# Substitutions in a minibinder against a NUDIX hydrolase

The binder covered a surface of loops and short helical stretches on a NUDIX hydrolase from the Terrabacteria group, where aromatic rings and prolines lay among charged side chains. It had 64 residues, and met the target with two helices.

Target sequence: MYVTEELLAAAARRWGEPRRLELEFAITPRERGVIHSTSQPDRAHDVTFFIEHDGRFAVIAKPFFPPGVWRAPSGGLLPGEDIETGAKREALEETGLEIELRHYLLRIEARFTLDGEIEPWRTQVFLTRAASGDLAPRDTREIRAARWATREEIQGPIRAALLATGYPLFRYRVALTDATFERMDEVAAAR

Starting binder sequence: MKEERKEYLEYELEKLKQNLYESADLIIYYAANGANPDDLKKMIRDFIELLEHFREVEKEYEEV

In silico complex, binder last:
């Protein structure tokens, strides 16, 4: 099991109690193939990190993304890997950045539905920071490009491009991203 | 070492398979939403390259 209650409780103690968010999206059999884990029940997860540097956030595009489509870096934990180690590993791979985890913002339970069946997915969202702004993705077969984007770009043209695809999993990414910025505002106001 | 290499390649193959599914889905949804034909051609070429890479890794896995 990759994501346990104990692991999430430890993360909450270190980086703050996240907002819990439940989302539901209808999918097709093809999207089920992207989501479904055939080897272990708990592989249907990711950790998504909003890496801040100088008021901007790192976003990535895979080689097959349509023009203008970008998203926050994310990846799955390895068996037995804690969240900090996994987040740092994935950030280095996808962006070349060394990160520090700052806030555990969201604990998301997604329900992807198809013909009365539910494919569960879990996403843990963190605000992180990078000391260096030097983007150099190391996994160049998986990552076409990484760039810095402002909140305005992410909530404007990037959001619009994601929605314009019509792709349900990108609608999930939009919902996640919208909630993340709301959480960032809440954390900032509570300070 | 032989088992560690096989486990690594299994992980890579699973990742590539998930990317193949996502790439195919994006092509279908983008086409259905009035995609620019040149962008669609590029996405198809990207899918083909991903499939070729998957086959390369698959072949290495079979040889270990």
């Amino acid at each position: 099991m990759y994501v346990t209650e104990e692991l999430l409780a430890a993360a909450a103690r270190r980086w703050g109690e996240p907002r819990r968010l439940e989302l539901e999206f209808a999918i097709t059999p093809r999207e089920r193939g992207v989501i479904h884990s055939t080897s272990q029940p708990d592989r249907a997860h990711d950790v998504t990190f909003f890496i801040e540097h100088d008021g901007r956030f790192a976003v990535i595009a895979k080689p097959f993304f349509p023009p203008g489509v970008w998203r926050a870096p994310s990846g799955g934990l390895l068996p037995g890997e804690d969240i900090e180690t996994g987040a740092k590993r994935e950030a280095l791979e996808e962006t070349g950045l060394e990160i520090e985890l700052r806030h555990y913002l969201l604990r998301i339970e997604a329900r992807f539905t198809l013909d009365g069946e539910i494919e569960p997915w879990r996403t843990q969202v963190f605000l992180t920071r990078a000391a260096s702004g030097d983007l150099a993705p190391r996994d160049t077969r998986e990552i076409r490009a990484a760039r810095w984007a402002t909140r305005e770009e992410i909530q404007g043209p990037i959001r619009a491009a994601l929605l314009a695809t019509g792709y349900p999993l990108f609608r999930y990414r939009v919902a996640l991203t919208d909630a993340t910025f709301e959480r960032m505002d809440e954390v900032a106001a509570a300070r | 070492m032989k088992e560690e290499r096989k486990e690594y390649l299994e992980y890579e193959l699973e990742k590539l398979k998930q990317n193949l599914y996502e790439s195919a889905d994006l092509i279908i949804y983008y086409a259905a939403n009035g995609a620019n034909p040149d962008d669609l051609k590029k996405m198809i070429r990207d899918f083909i390259e991903l499939l070729e890479h998957f086959r390369e890794v698959e072949k290495e896995y079979e040889e270990v």

All structures and outcomes here came from a structural model and, though plausible, remain unverified predictions.

## Round 1: p.Tyr21Phe, p.Asp39Ser, p.Met43Arg

On the binder's first helix, Tyr21 rested against target Gly33 and Val34. On its second, Asp39 and Met43 touched target Pro67 and Pro66, respectively.

The variant ranked far worse than the starting design. The model could not place it reliably, and the loss could not be assigned to any one substitution.

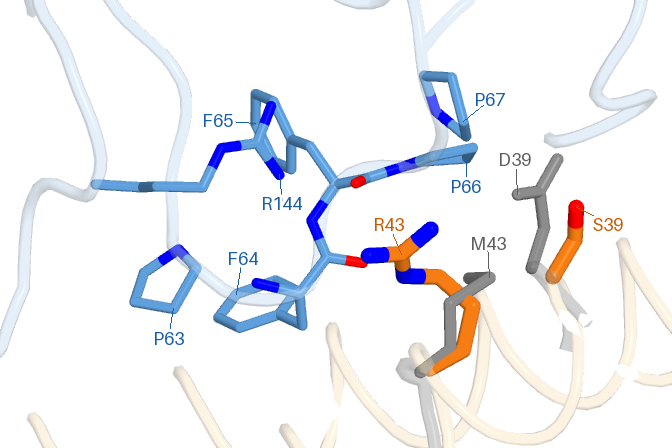
Binder p.Met43Arg and p.Asp39Ser near target Pro66 and Pro67, overlaid on the earlier pose, with old side chains gray, new ones orange and target residues blue. Only one of the repeated predictions is pictured each time, with dashes for its possible hydrogen bonds; the description keeps to bonds found in a majority of the models.

## Round 2: p.Leu16Phe

Binder Leu16, on the first helix, had no lasting contact with the target.

Phenylalanine was expected to hurt, and was dropped. The binding position became uncertain, and the known contacts did not explain why.

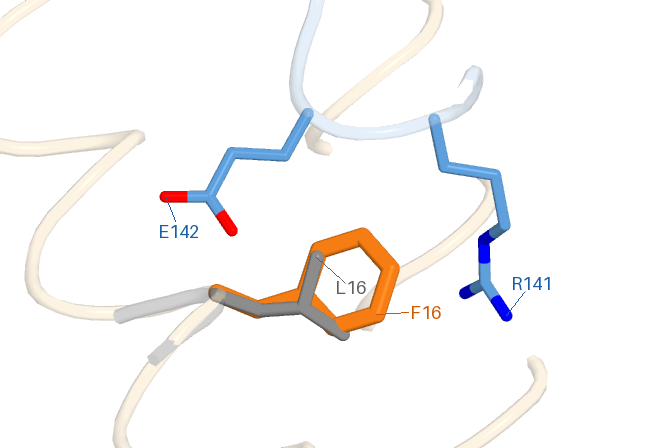
Binder p.Leu16Phe with target Arg141 and Glu142.

## Round 3: p.Asp25Phe

Binder Asp25, on the first helix, touched target Arg30, Glu31 and Tyr167. It formed a salt bridge with Arg30 and a hydrogen bond to the Glu31 backbone, but also lay near that residue's negative charge.

This variant was predicted to bind far worse, with no dependable placement. A large nonpolar ring probably fitted poorly in such a tight, polar spot.

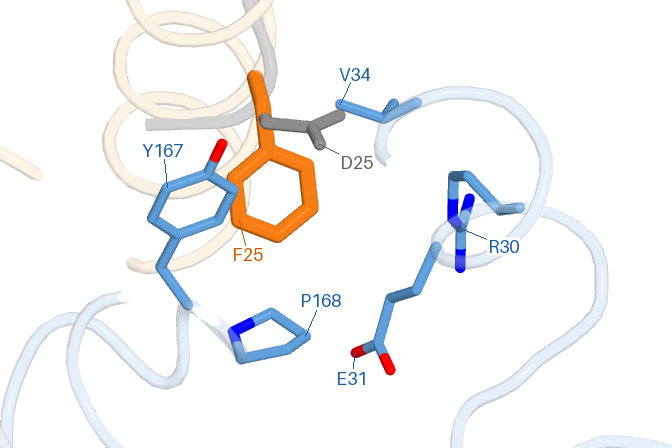
Binder p.Asp25Phe with target Arg30, Glu31 and Tyr167.

## Round 4: p.Met43Lys

Binder Met43 lay against target Pro66.

Lysine alone ranked far worse and left the complex poorly defined. A positive charge may have been a bad replacement for methionine against the nonpolar proline ring. The same could have applied to arginine in round 1.

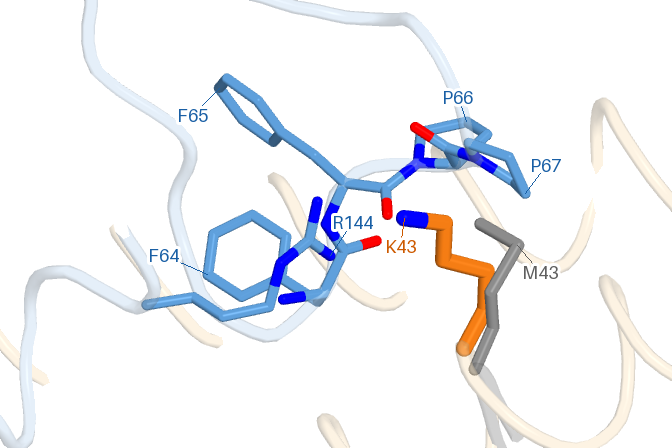
Binder p.Met43Lys near target Pro66 and Arg144, overlaid on the earlier pose.

## Round 5: p.Glu22Thr, p.Leu26Arg, p.Tyr30Arg

All three positions lay on the binder's first helix. Glu22 formed a salt bridge with target Lys62 and touched Phe64 and Tyr167. Binder Leu26 nestled among target Phe64, Phe65, Tyr167 and Phe170, while binder Tyr30 covered target Pro66 and Thr165.

The combination was expected to hurt greatly. No credible arrangement emerged. Removing a salt bridge and placing two charges on a largely hydrophobic surface were both plausible causes, but could not be separated.

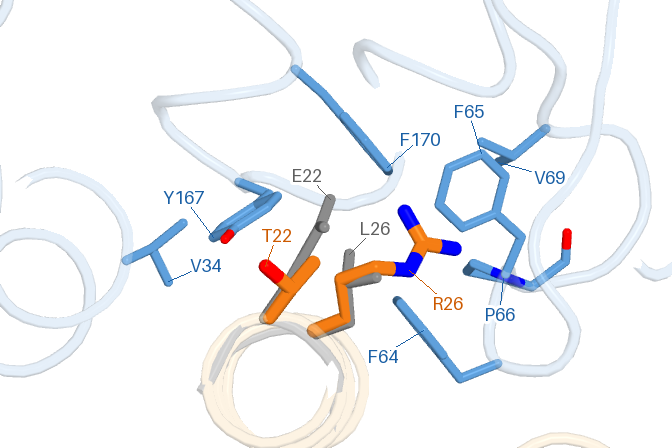
Binder p.Leu26Arg and p.Glu22Thr near target Phe64, Phe65, Tyr167 and Phe170, overlaid on the earlier pose.

## Round 6: p.Leu16Phe, p.Asp25Glu, p.Asp39Thr

Binder Leu16 had no steady partner, Asp25 sat by target Arg30, Glu31 and Tyr167, and binder Asp39 touched target Pro67.

Together the substitutions ranked far worse, and the model found no reliable fit. Phe16 had already been unfavorable alone. The longer acid at position 25 might also have crowded target Glu31, but its share was unknown.

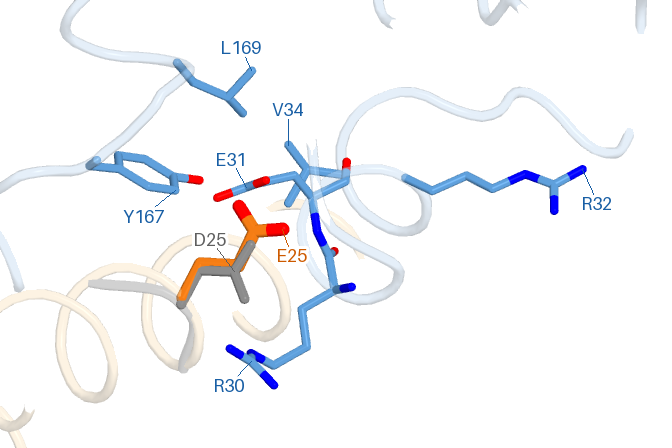
Binder p.Asp25Glu near target Arg30, Glu31 and Tyr167, overlaid on the earlier pose.

## Round 7: p.Leu26Glu

Binder Leu26 filled the aromatic cluster of target Phe64, Phe65, Tyr167 and Phe170.

With glutamate there, the design was predicted to bind far worse. Its placement was uncertain, probably because a carboxylate among these rings would give up water without gaining a countercharge.

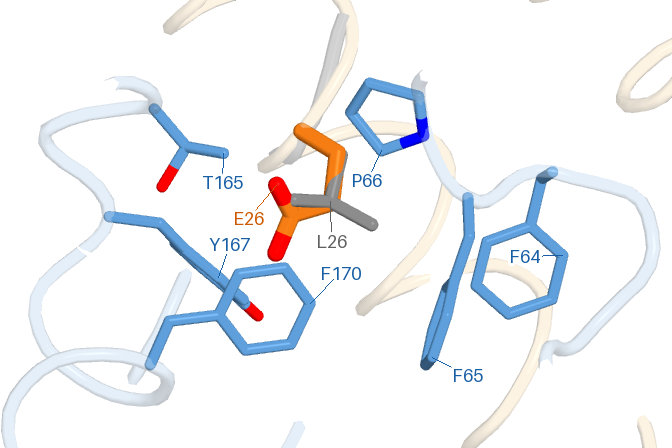
Binder p.Leu26Glu near target Phe64, Phe65, Tyr167 and Phe170, overlaid on the earlier pose.

## Round 8: p.Lys17Arg

Binder Lys17, on the first helix, made no persistent target contact.

Arginine ranked better, and the variant became the best design so far. The new side chain had no steady partner either. Binder Glu22 gained contact with target Val34 but lost its salt bridge to Lys62, and binder Glu12 came near the like charges of target Asp139 and Glu142. These shifts did not account for the gain.

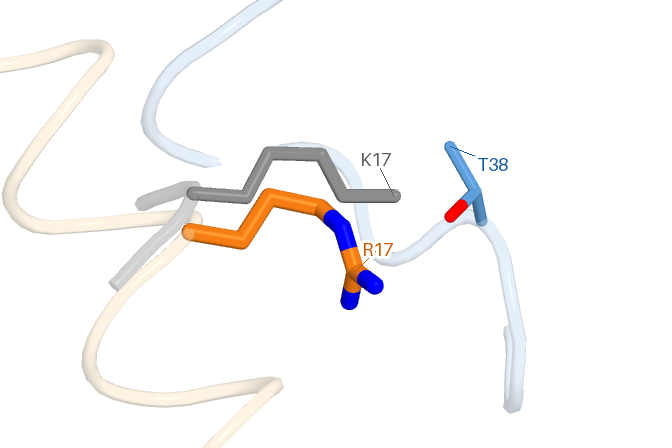
Binder p.Lys17Arg with target Thr38.

## Round 9: p.Asp25Ser

In the best design so far, binder Asp25 touched target Tyr167 and paired with Arg30, while still lying close to the acidic Glu31.

Serine was expected to help and was carried forward. It hydrogen-bonded to target Glu31 and stayed against Tyr167. Replacing charge repulsion with a small hydrogen-bond donor apparently outweighed the lost salt bridge.

Elsewhere, binder Glu22 regained its bridge to target Lys62 and gained a hydrogen bond to Tyr167. Binder Glu12 left the nearby target acids, and binder Tyr11 lost touch with target Leu78.

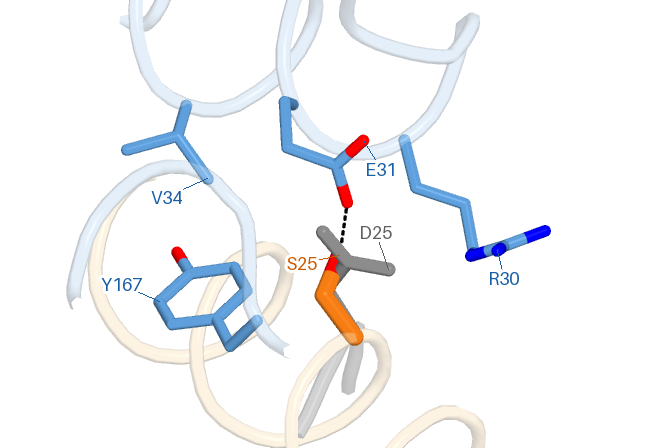
Binder p.Asp25Ser with target Arg30, Glu31 and Tyr167.

## Round 10: p.Asp39Ala

Binder Asp39 had target Pro67 as its only partner.

Alanine ranked far worse than the best design so far, and could not be positioned with confidence. One proline contact hardly explained so large an effect. The aspartate may have supported the binder's own structure, which would also fit the serine and threonine combinations.

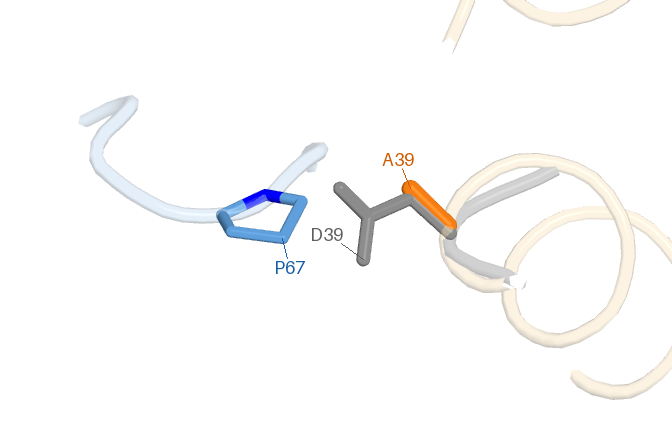
Binder p.Asp39Ala near target Pro67, overlaid on the earlier pose.

## Round 11: p.His53Val

Binder His53, on the second helix, lay against target Arg141 and hydrogen-bonded to it.

Valine was expected to hurt badly. The complex became ill-defined, perhaps because a short, branched side chain could not offer the arginine a flat ring or a polar group.

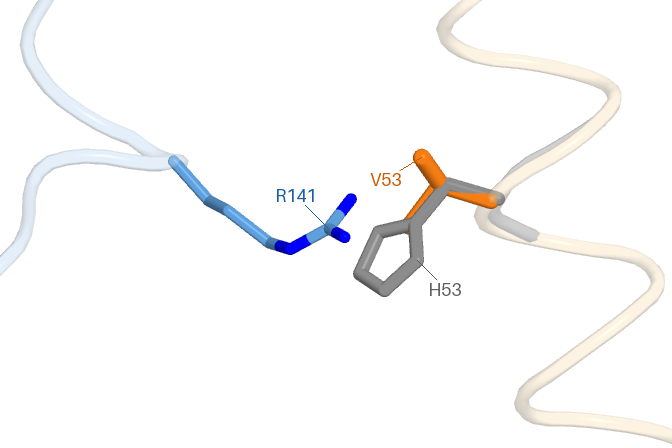
Binder p.His53Val near target Arg141, overlaid on the earlier pose.

## Round 12: p.Asn19Asp, p.Glu22Ala, p.His53Phe

Binder Asn19, on the first helix, hydrogen-bonded to target Lys62 and Glu142 and touched Phe64. Binder Glu22 paired with target Lys62, hydrogen-bonded to Tyr167 and also touched Phe64. Binder His53 engaged target Arg141.

The variant was predicted to bind far worse and had no trustworthy placement. Aspartate could have repelled target Glu142, while alanine and phenylalanine removed polar groups. Any of these might have mattered.

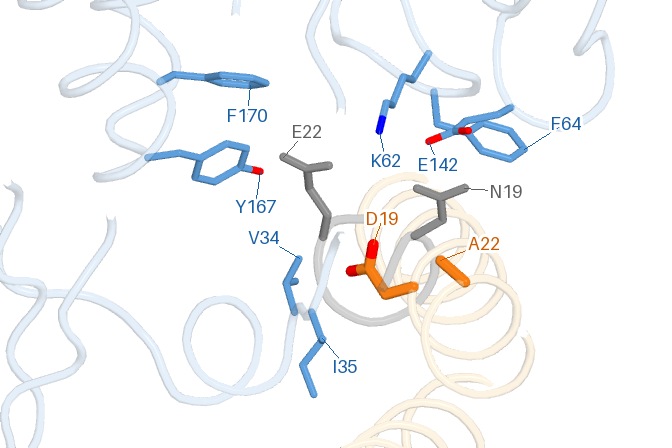
Binder p.Asn19Asp and p.Glu22Ala with target Lys62, Phe64, Glu142 and Tyr167.

## Round 13: p.Leu26Glu

This substitution was now made in the design carrying Arg17 and Ser25. Binder Leu26 touched target Thr165 as well as the four aromatic residues.

It ranked far worse, as in round 7, again without a settled position. The cluster seemed to disfavor a buried charge in either background.

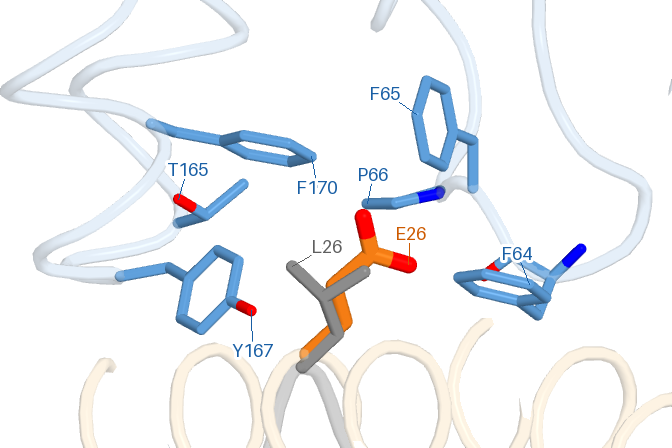
Binder p.Leu26Glu near target Phe64, Thr165, Tyr167 and Phe170, overlaid on the earlier pose.

## Round 14: p.Tyr21His, p.Ser23Ala

On the binder's first helix, Tyr21 covered target Gly33 and Val34, and binder Ser23 touched target Phe64.

The pair was predicted to bind better, giving a new best design so far. Both replacements kept the same partners. Binder Tyr11 returned to target Leu78 and hydrogen-bonded to Glu90, and binder Glu14 reached target Arg43. Binder Glu22 lost its hydrogen bond to target Tyr167.

Alanine favors helices and may have suited the phenyl ring better than serine, but neither substitution was tested alone.

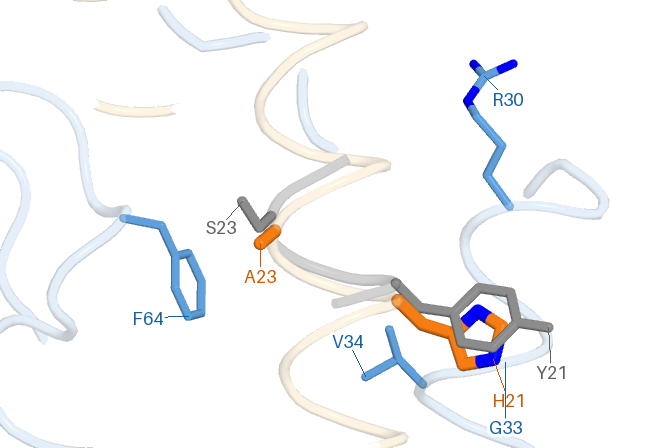
Binder p.Tyr21His and p.Ser23Ala with target Gly33, Val34 and Phe64.

## Round 15: p.Ser25Thr

Binder Ser25 now touched target Arg30 and Tyr167 and hydrogen-bonded to Glu31.

Threonine ranked worse, so serine stayed. The new residue kept the packing but lost the hydrogen bond, possibly because its methyl group turned the hydroxyl away.

Binder Tyr11 also lost its bond to target Glu90, and binder Glu14 traded its salt bridge with target Arg43 for contact with Gln40. Binder Glu22 regained its bond to target Tyr167.

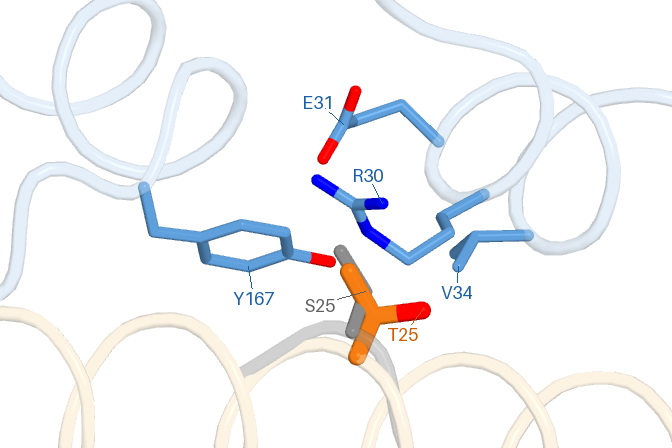
Binder p.Ser25Thr with target Arg30, Glu31 and Tyr167.

## Round 16: p.Tyr11Phe, p.Ala32Glu, p.His53Tyr

Binder Tyr11 touched target Leu78 and hydrogen-bonded to Glu90. Binder Ala32, late in the first helix, had no steady partner, and binder His53 rested on target Arg141 with a hydrogen bond.

The three together were expected to help and were kept. Binder Phe11 gave up the hydrogen bond but spread across target Gln40, Arg43, Leu78 and Pro79. Binder Glu32 formed a salt bridge with target Arg30, and binder Tyr53 stayed against target Arg141 without a hydrogen bond.

Binder Leu16 and Tyr29 also reached target Glu142 and Arg30, respectively, while binder Glu12 neared the like charge of Glu142. Broader packing and the added charge pair probably contributed, though no substitution was isolated.

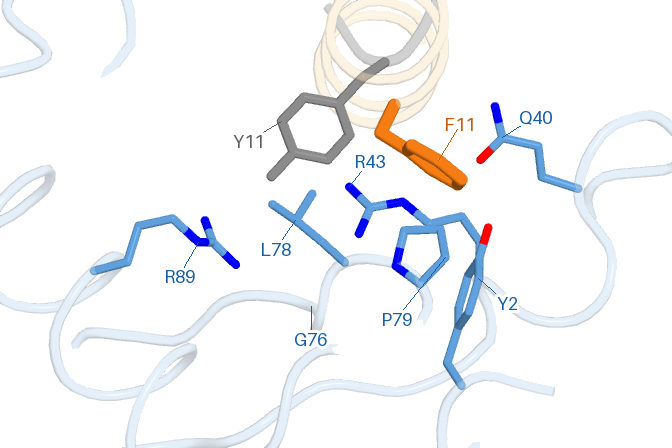
Binder p.Tyr11Phe with target Gln40, Arg43, Leu78 and Pro79.

## The best design and what the target favored

The round 16 design was the best overall. It ranked far better than the start and had a confidently predicted interface. It carried p.Tyr11Phe, p.Lys17Arg, p.Tyr21His, p.Ser23Ala, p.Asp25Ser, p.Ala32Glu and p.His53Tyr.

Final binder sequence: MKEERKEYLEFELEKLRQNLHEAASLIIYYAENGANPDDLKKMIRDFIELLEYFREVEKEYEEV

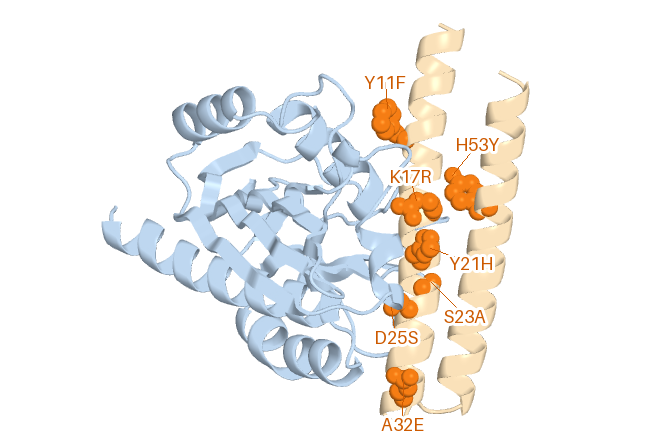
The whole final complex, with the target pale blue, the binder pale orange and side chains differing from the start as orange spheres.

The predictions favored an uncharged center. Binder Leu26 filled the cluster of target Phe64, Phe65, Tyr167 and Phe170, while binder Met43 covered target Phe64 and Pro66. Binder Ala23, Tyr29, Tyr30 and Leu50 extended this packing.

Around that center, they favored matched polar groups. A small hydroxyl at binder position 25 suited target Glu31, with serine preferred to aspartate or threonine. Binder Asn19 and Glu22 engaged target Lys62, and binder Glu32 paired with target Arg30. Rings at binder positions 11, 21 and 53 covered target Leu78, Val34 and Arg141, respectively. Support for these particular rings, and for binder Asn19, Glu22 and Glu32, came only from contacts and combined substitutions. Arginine at binder position 17 and aspartate at 39 were favored for unclear reasons.

On the binder, the predictions argued against charge at positions 26 and 43, bulk at 25, phenylalanine at 16, alanine at 39 and valine at 53.